Student: How does a binder hold a site that mixes charged side chains, exposed backbone and greasy patches? The target is an archaeal AbrB/MazE/SpoVT family DNA-binding domain-containing protein, and the binder is a nanobody.

Target: MNQLKRKVYKRGSSYEVTIPKSLLWNLDIEKKYCIVFKREKNKWKFKFELLKNKKEKIGELWRRVYKRGSSYETTLPLPILFNLDLKKKYFAVFDSDLSIELERGDDK

Starting nanobody: QVQLVESGGGLVQAGGSLRLSCAASGFTSSSYKAYWYRQAPGKEREWVAAISTSGDSTEYADSVKGRFTISRDNAKNTVYLQMNSLKPEDTAVYYCYVDGGPDYWGQGTQVTVSA

The two are predicted to dock like this:
Amino acid sequence: MNQLKRKVYKRGSSYEVTIPKSLLWNLDIEKKYCIVFKREKNKWKFKFELLKNKKEKIGELWRRVYKRGSSYETTLPLPILFNLDLKKKYFAVFDSDLSIELERGDDK
Amino acid sequence: QVQLVESGGGLVQAGGSLRLSCAASGFTSSSYKAYWYRQAPGKEREWVAAISTSGDSTEYADSVKGRFTISRDNAKNTVYLQMNSLKPEDTAVYYCYVDGGPDYWGQGTQVTVSA
Repeated sequence: MNQLKRKVYKRGSSYEVTIPKSLLWNLDIEKKYCIVFKREKNKWKFKFELLKNKKEKIGELWRRVYKRGSSYETTLPLPILFNLDLKKKYFAVFDSDLSIELERGDDK
Repeated sequence: QVQLVESGGGLVQAGGSLRLSCAASGFTSSSYKAYWYRQAPGKEREWVAAISTSGDSTEYADSVKGRFTISRDNAKNTVYLQMNSLKPEDTAVYYCYVDGGPDYWGQGTQVTVSA
């Protein structure tokens, strides 16, 4: 119940995911945002930041949040995708502790 | 097209040194953060060191702090990792990773440290 799963899509050389709308409920949709990824211990953590606030921080990987129709999407930084068998399907799992991980899915 | 080519890996005895290079091509500028990662057999790829776009700021994993130094020469679009006091546990494939918005991995270079 505390996990939100979204299919990871390959588009060209990039891997993309739809951001669960429940994570966006407190954001002003008229502003431009980034999702910020950071490796903490053994987990990838995320937060949302305004694009205008982007600053260079070595430990942070900033990705724009794109509106596509009624959905919002982002590109996953390649370090999160390391060791994936690209022939398999994956889900990005967003957890309530603001962590993200990838799970291999079975096609049904 | 962007390409990252690592070089400088090899076999070295414990206590020895190696210098890795990551030559970046296909960028229109040197506006990218650079990182070294490594992966030992059967383990996840782990972060080792990072350097800011200008080269003014660096960070290191605790396991290599004081032994490894990341640097860059933006005129050559090249990133370096100086590895001193090498230990067998430093044995891994070392990967260059750059992030200038679009991001890229290199192909990796093997470092083997014998006891």

Tutor: It has to cover nonpolar surface while giving buried polar groups partners to replace water. All structures and outcomes here are computed, not measured. Numbering runs sequentially along each chain, with no antibody scheme, and each variant is compared with the parent sequence, the best design so far.

Student: Binder S52 in CDR2 grazes target E56 and I58, and Y97 in CDR3 rests on target P79. Would ordering S52→K + Y97→F give me a better binder?

Tutor: No, a far worse one is predicted. No reliable pose emerges, so contacts cannot show whether the longer lysine or the missing hydroxyl is responsible.

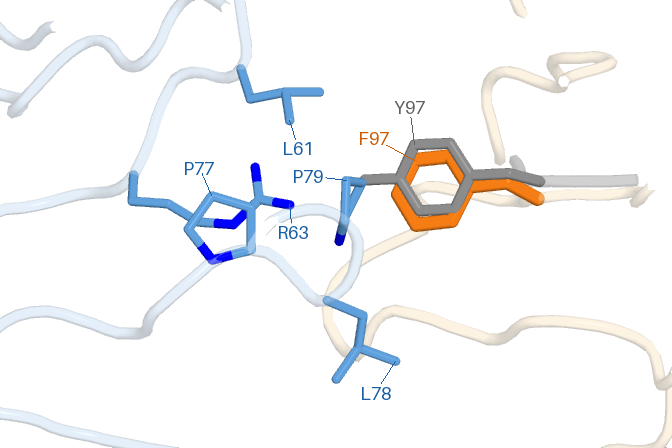
Y97→F near target L78 and P79, with the old side chain gray, the new one orange and target residues blue. Only one of the repeated predictions is pictured each time, with dashes for its possible hydrogen bonds; the description keeps to bonds found in a majority of the models.

Student: Binder T53 hydrogen-bonds and packs with target E56. After S52→K + T53→D, does the binder attach better?

Tutor: No, it is predicted to attach less well, and its placement is uncertain. Aspartate may repel the target's glutamate, though lysine could also crowd the loop.

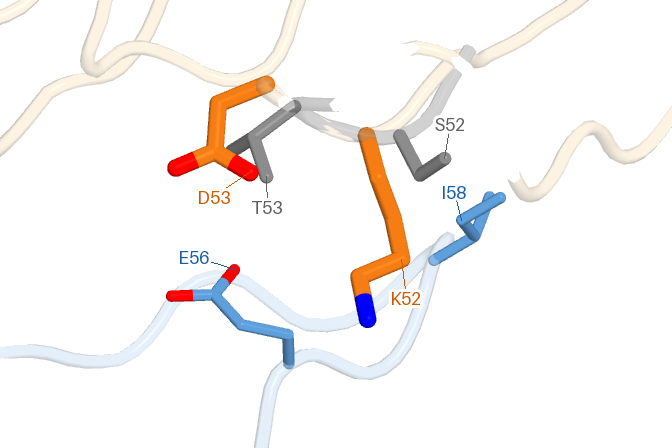
S52→K + T53→D beside target E56 and I58.

Student: Binder S57 in CDR2 brushes target I58. Is S57→R + Y97→R, replacing the ring on target P79, worth it?

Tutor: Probably not; binding is predicted to fall sharply, with no dependable pose. Arginine plausibly makes a poor substitute for a ring against proline, especially near the target's positive R63.

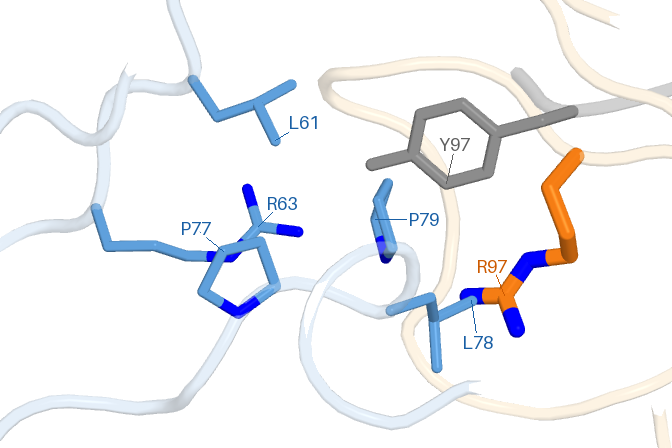
Y97→R near target R63 and P79.

Student: Binder T58 skims target I58, and D99 in CDR3 forms a salt bridge with target R63. True or false: T58→V + D99→W binds about as well as the parent sequence?

Tutor: False; it is predicted to bind far worse. The model cannot place it confidently. Tryptophan is bulky and cannot form that salt bridge, which makes it the likelier cause.

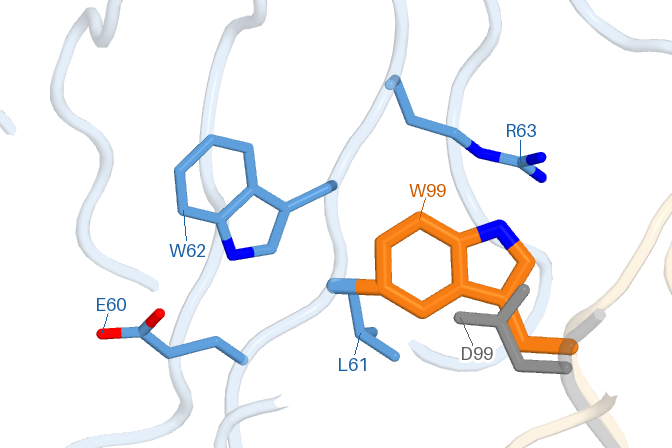
D99→W near target L61 and R63.

Student: Binder E59 in CDR2 packs against target I58, which S57 only brushes. Is S57→A + E59→D a stronger or weaker candidate?

Tutor: Neither; it seems equivalent in the predictions. Both new residues touch that isoleucine only lightly, suggesting that this edge tolerates shorter side chains. The parent sequence stays.

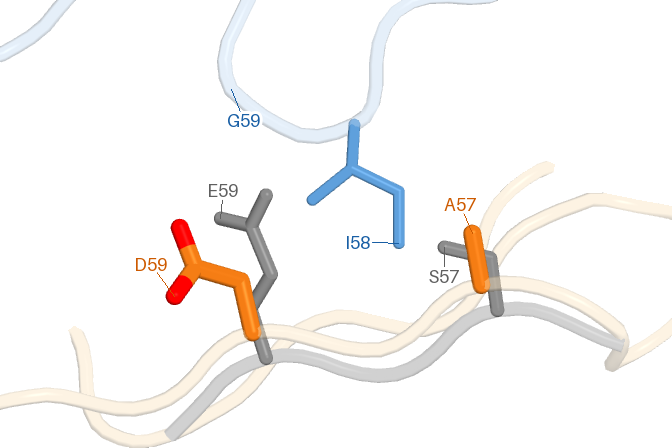
S57→A + E59→D beside target I58 and G59.

Student: Binder T53 holds target E56, while G101 in CDR3 hardly reaches target R63. With T53→S + G101→S, does the binder become less sticky?

Tutor: No, it is predicted to become stickier, and this is the new parent sequence. S53 keeps the hydrogen bonding to target E56 but loses the packing, and S101 has no lasting contact. The contacts do not explain the gain.

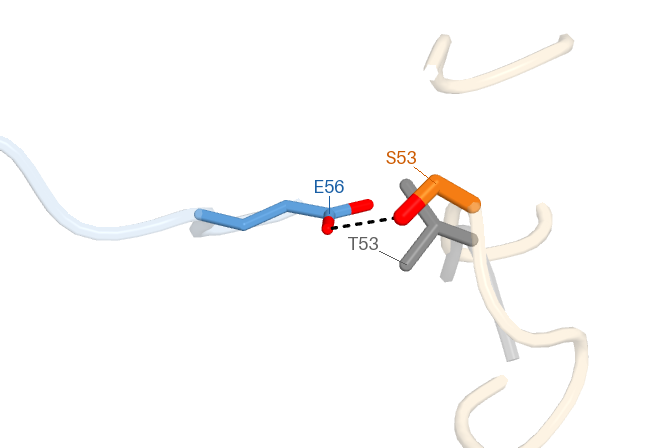
T53→S beside target E56.

Student: Binder Y35 in CDR1 hydrogen-bonds to the backbone of target I58 and packs on target L61; S52 grazes target E56 and I58. Would Y35→R + S52→T give me a better binder?

Tutor: No, a worse one is predicted. Yet R35 keeps the tyrosine's contacts, T52 packs on target E56 and I58, and binder Y95 and W105 gain contact with target F82. Partly burying a charge might cost more than that packing returns.

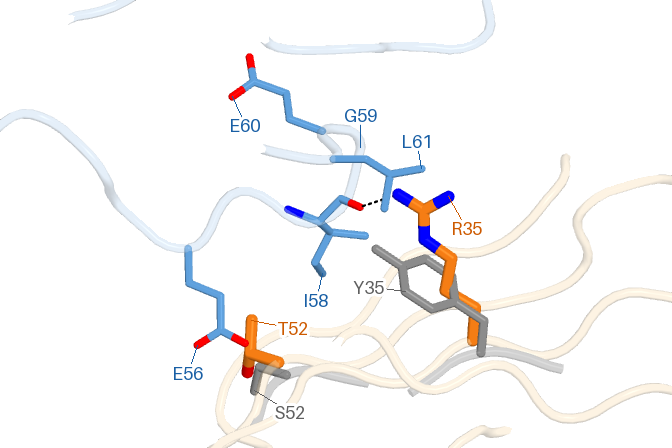
Y35→R + S52→T near target E56, I58 and L61.

Student: Binder K33 in CDR1 lies against target E56 and hydrogen-bonds to the backbone of target K57 and E60. Binder S101 has no steady partner. After K33→T + S101→K, does it attach better?

Tutor: Yes, it is predicted to attach better, and both mutations carry forward. T33 hydrogen-bonds to target E56, and binder Y35 now bonds to the backbone of target G59. K101 sits near the target's like-charged K54 and R64, so a closer fit around threonine is the more appealing explanation, though neither mutation appears alone.

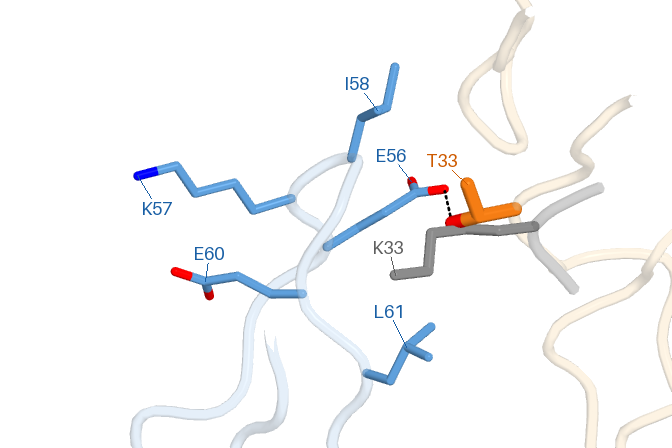
K33→T near target E56, K57 and E60.

Student: Neither binder S31 in CDR1 nor P102 in CDR3 makes a lasting contact. Is S31→D + P102→K worth it?

Tutor: Probably, yes. A gain in binding is predicted, making this the parent sequence. D31 still has no partner, K102 just reaches target S13, and binder K101 is no longer close to target R64. Removing proline may let the loop ease that repulsion.

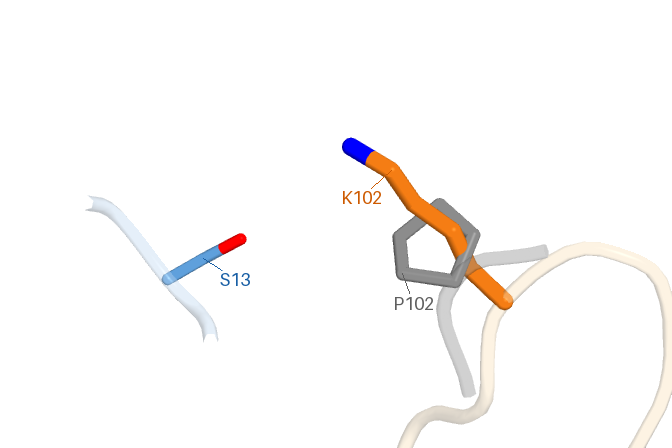
P102→K near target S13.

Student: Binder Y35 bonds to the backbone of target G59, and binder E59 lies against target I58. True or false: Y35→L + E59→F binds about equally?

Tutor: False; predicted binding is far worse, with no trustworthy pose. Leucine cannot supply the tyrosine's hydrogen bond, and phenylalanine may be too bulky beside the isoleucine.

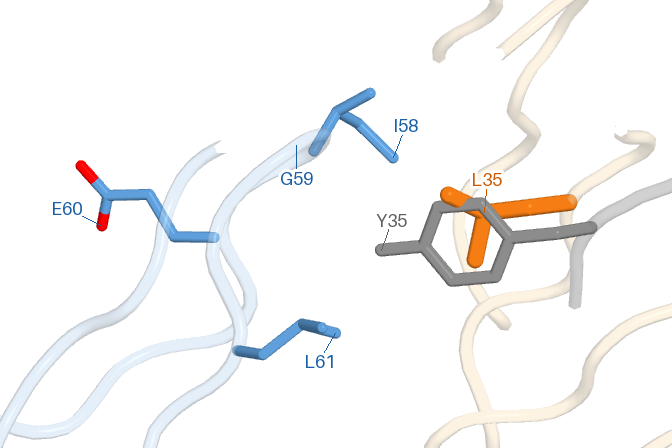
Y35→L near target I58, G59 and L61.

Student: Binder D103 in CDR3 pairs with target R63, and both packs on target L78 and hydrogen-bonds to its backbone. Y97 covers target P79. Is Y97→F + D103→G stronger or weaker?

Tutor: Much weaker, the predictions suggest. F97 packs on target L78 and P79, but G103 only skims target R63 and L78. Losing the aspartate's polar bonds is a likely cost, and the missing hydroxyl may add to it.

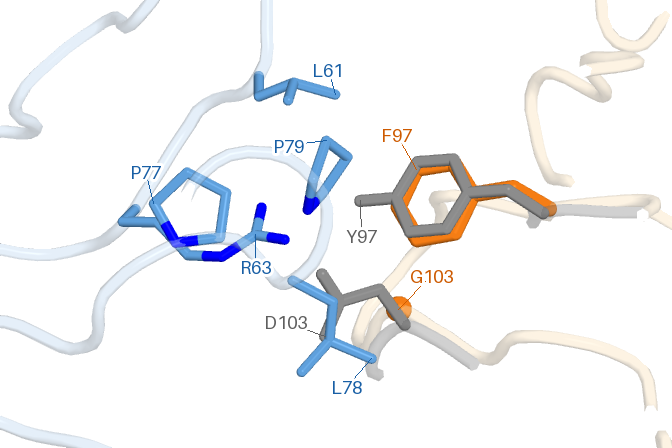
Y97→F + D103→G near target R63, L78 and P79.

Student: Binder S30 in CDR1 has no steady contact, and K102 just reaches target S13. With S30→T + K102→R, does it become less sticky?

Tutor: No, it is predicted to be about equally sticky, so the parent sequence stays. T30 remains unengaged, while R102 hydrogen-bonds to target S13. An exposed bond like this probably gains little over bonding to water.

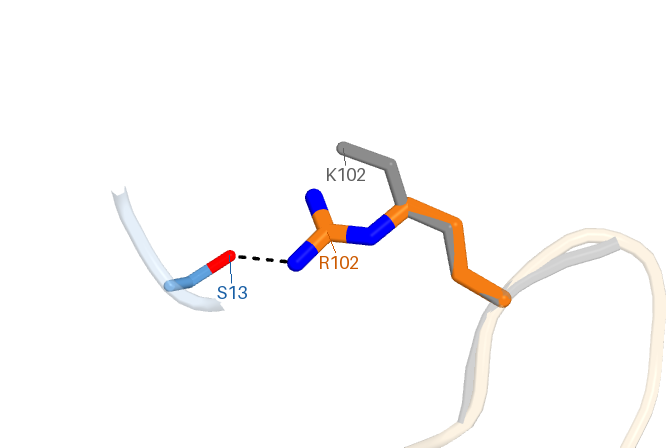
K102→R beside target S13.

Student: Binder S53 hydrogen-bonds to target E56, and Y97 sits on target P79. Would S53→W + Y97→R give me a better binder?

Tutor: No, a far worse one is predicted, without a settled pose. Tryptophan may crowd the glutamate, and arginine again puts a charge against proline. Either could suffice.

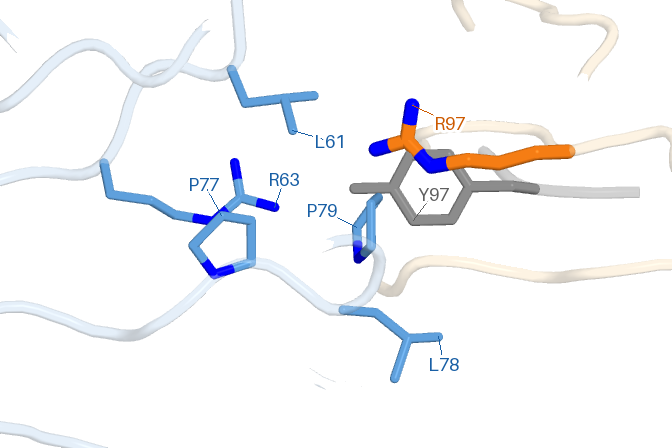
Y97→R near target L78 and P79.

Student: Binder I51 in CDR2 lightly touches target I58. After I51→E + Y97→K, changing the partner of target P79, does it attach better?

Tutor: No, it is predicted to attach far less well, and no credible pose appears. Both mutations replace largely nonpolar side chains with charges. This isoleucine usually faces a nanobody's core, so glutamate might also disturb the fold.

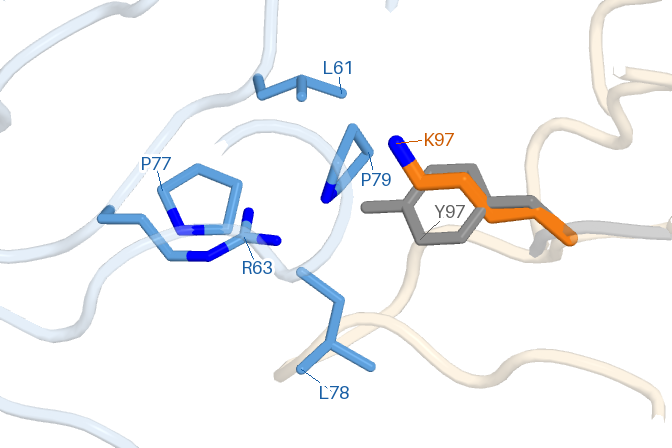
Y97→K near target R63 and P79, with the variant laid onto the earlier design's pose.

Student: Take the same partners of target E56 and P79, binder S53 and Y97. Is S53→R + Y97→F worth it?

Tutor: Probably not; binding is predicted to drop steeply. R53 forms a salt bridge with target E56 and F97 still packs on target P79, so the contacts do not explain it. Every variant with F97 fares much worse, hinting that the hydroxyl matters, but each carries another mutation.

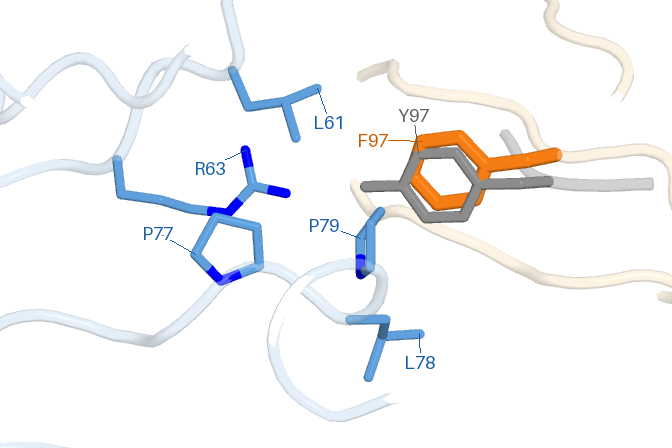
Y97→F near target L61, R63 and P79.

Student: Binder Y35 bonds to the backbone of target G59, and S53 to target E56. True or false: Y35→F + S53→Y binds about equally?

Tutor: False; it is predicted to bind far worse, and its pose is unresolved. F35 keeps the ring but lacks the bonding hydroxyl, while Y53 may be too large for its spot.

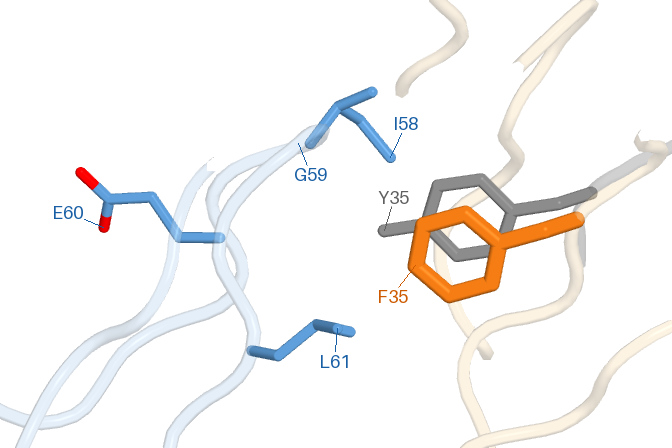
Y35→F near target I58, G59 and L61.

Student: Binder T33 hydrogen-bonds to target E56, and I51 grazes target I58. Is T33→E + I51→L stronger or weaker?

Tutor: Much weaker, by prediction. L51 keeps the light contact, but E33 presses against target E56. Trading a hydrogen bond for repulsion between acids is the likely reason.

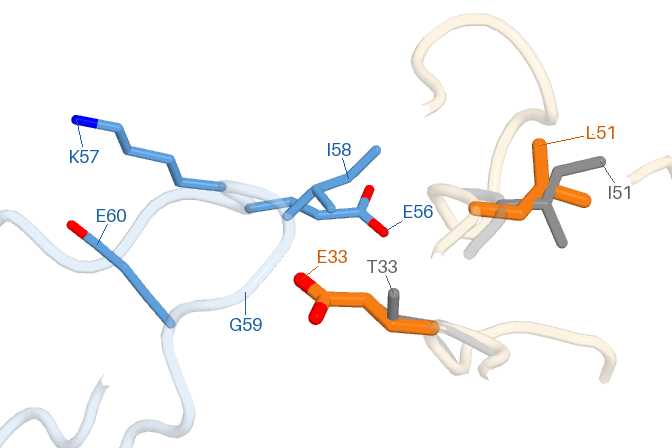
T33→E + I51→L near target E56 and I58.

Student: Which design is best overall?

Tutor: The one carrying S31→D + K33→T + T53→S + G101→K + P102→K. It is predicted to bind far better than the start, with a moderately confident interface.

Final nanobody: QVQLVESGGGLVQAGGSLRLSCAASGFTSSDYTAYWYRQAPGKEREWVAAISSSGDSTEYADSVKGRFTISRDNAKNTVYLQMNSLKPEDTAVYYCYVDGKKDYWGQGTQVTVSA

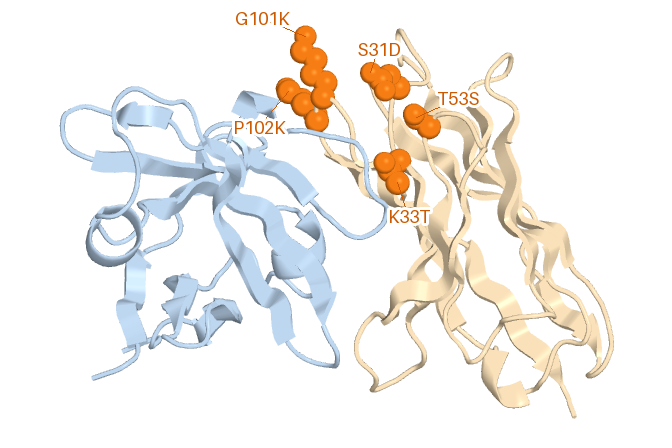
The final complex, target pale blue and binder pale orange, with side chains that differ from the start as orange spheres.

Student: What does this target want from a binder?

Tutor: The predictions favor small hydroxyl side chains at binder positions 33 and 53 for target E56, and tyrosine at 35 for the backbone of target G59. They favor aspartates at 99 and 103 for target R63, with Y97 on target P79 and W105 across target L78 and P79. Binder A50 and E59 flank target I58, while framework Q39, E44 and R45 meet target F82 and N83. At binder 102, lysine and arginine look comparable.

Because mutations come in pairs, these preferences are inferences. They argue against acids facing target E56, bulky residues at binder 53, removing either CDR3 aspartate, and replacing Y35 or Y97, even with phenylalanine.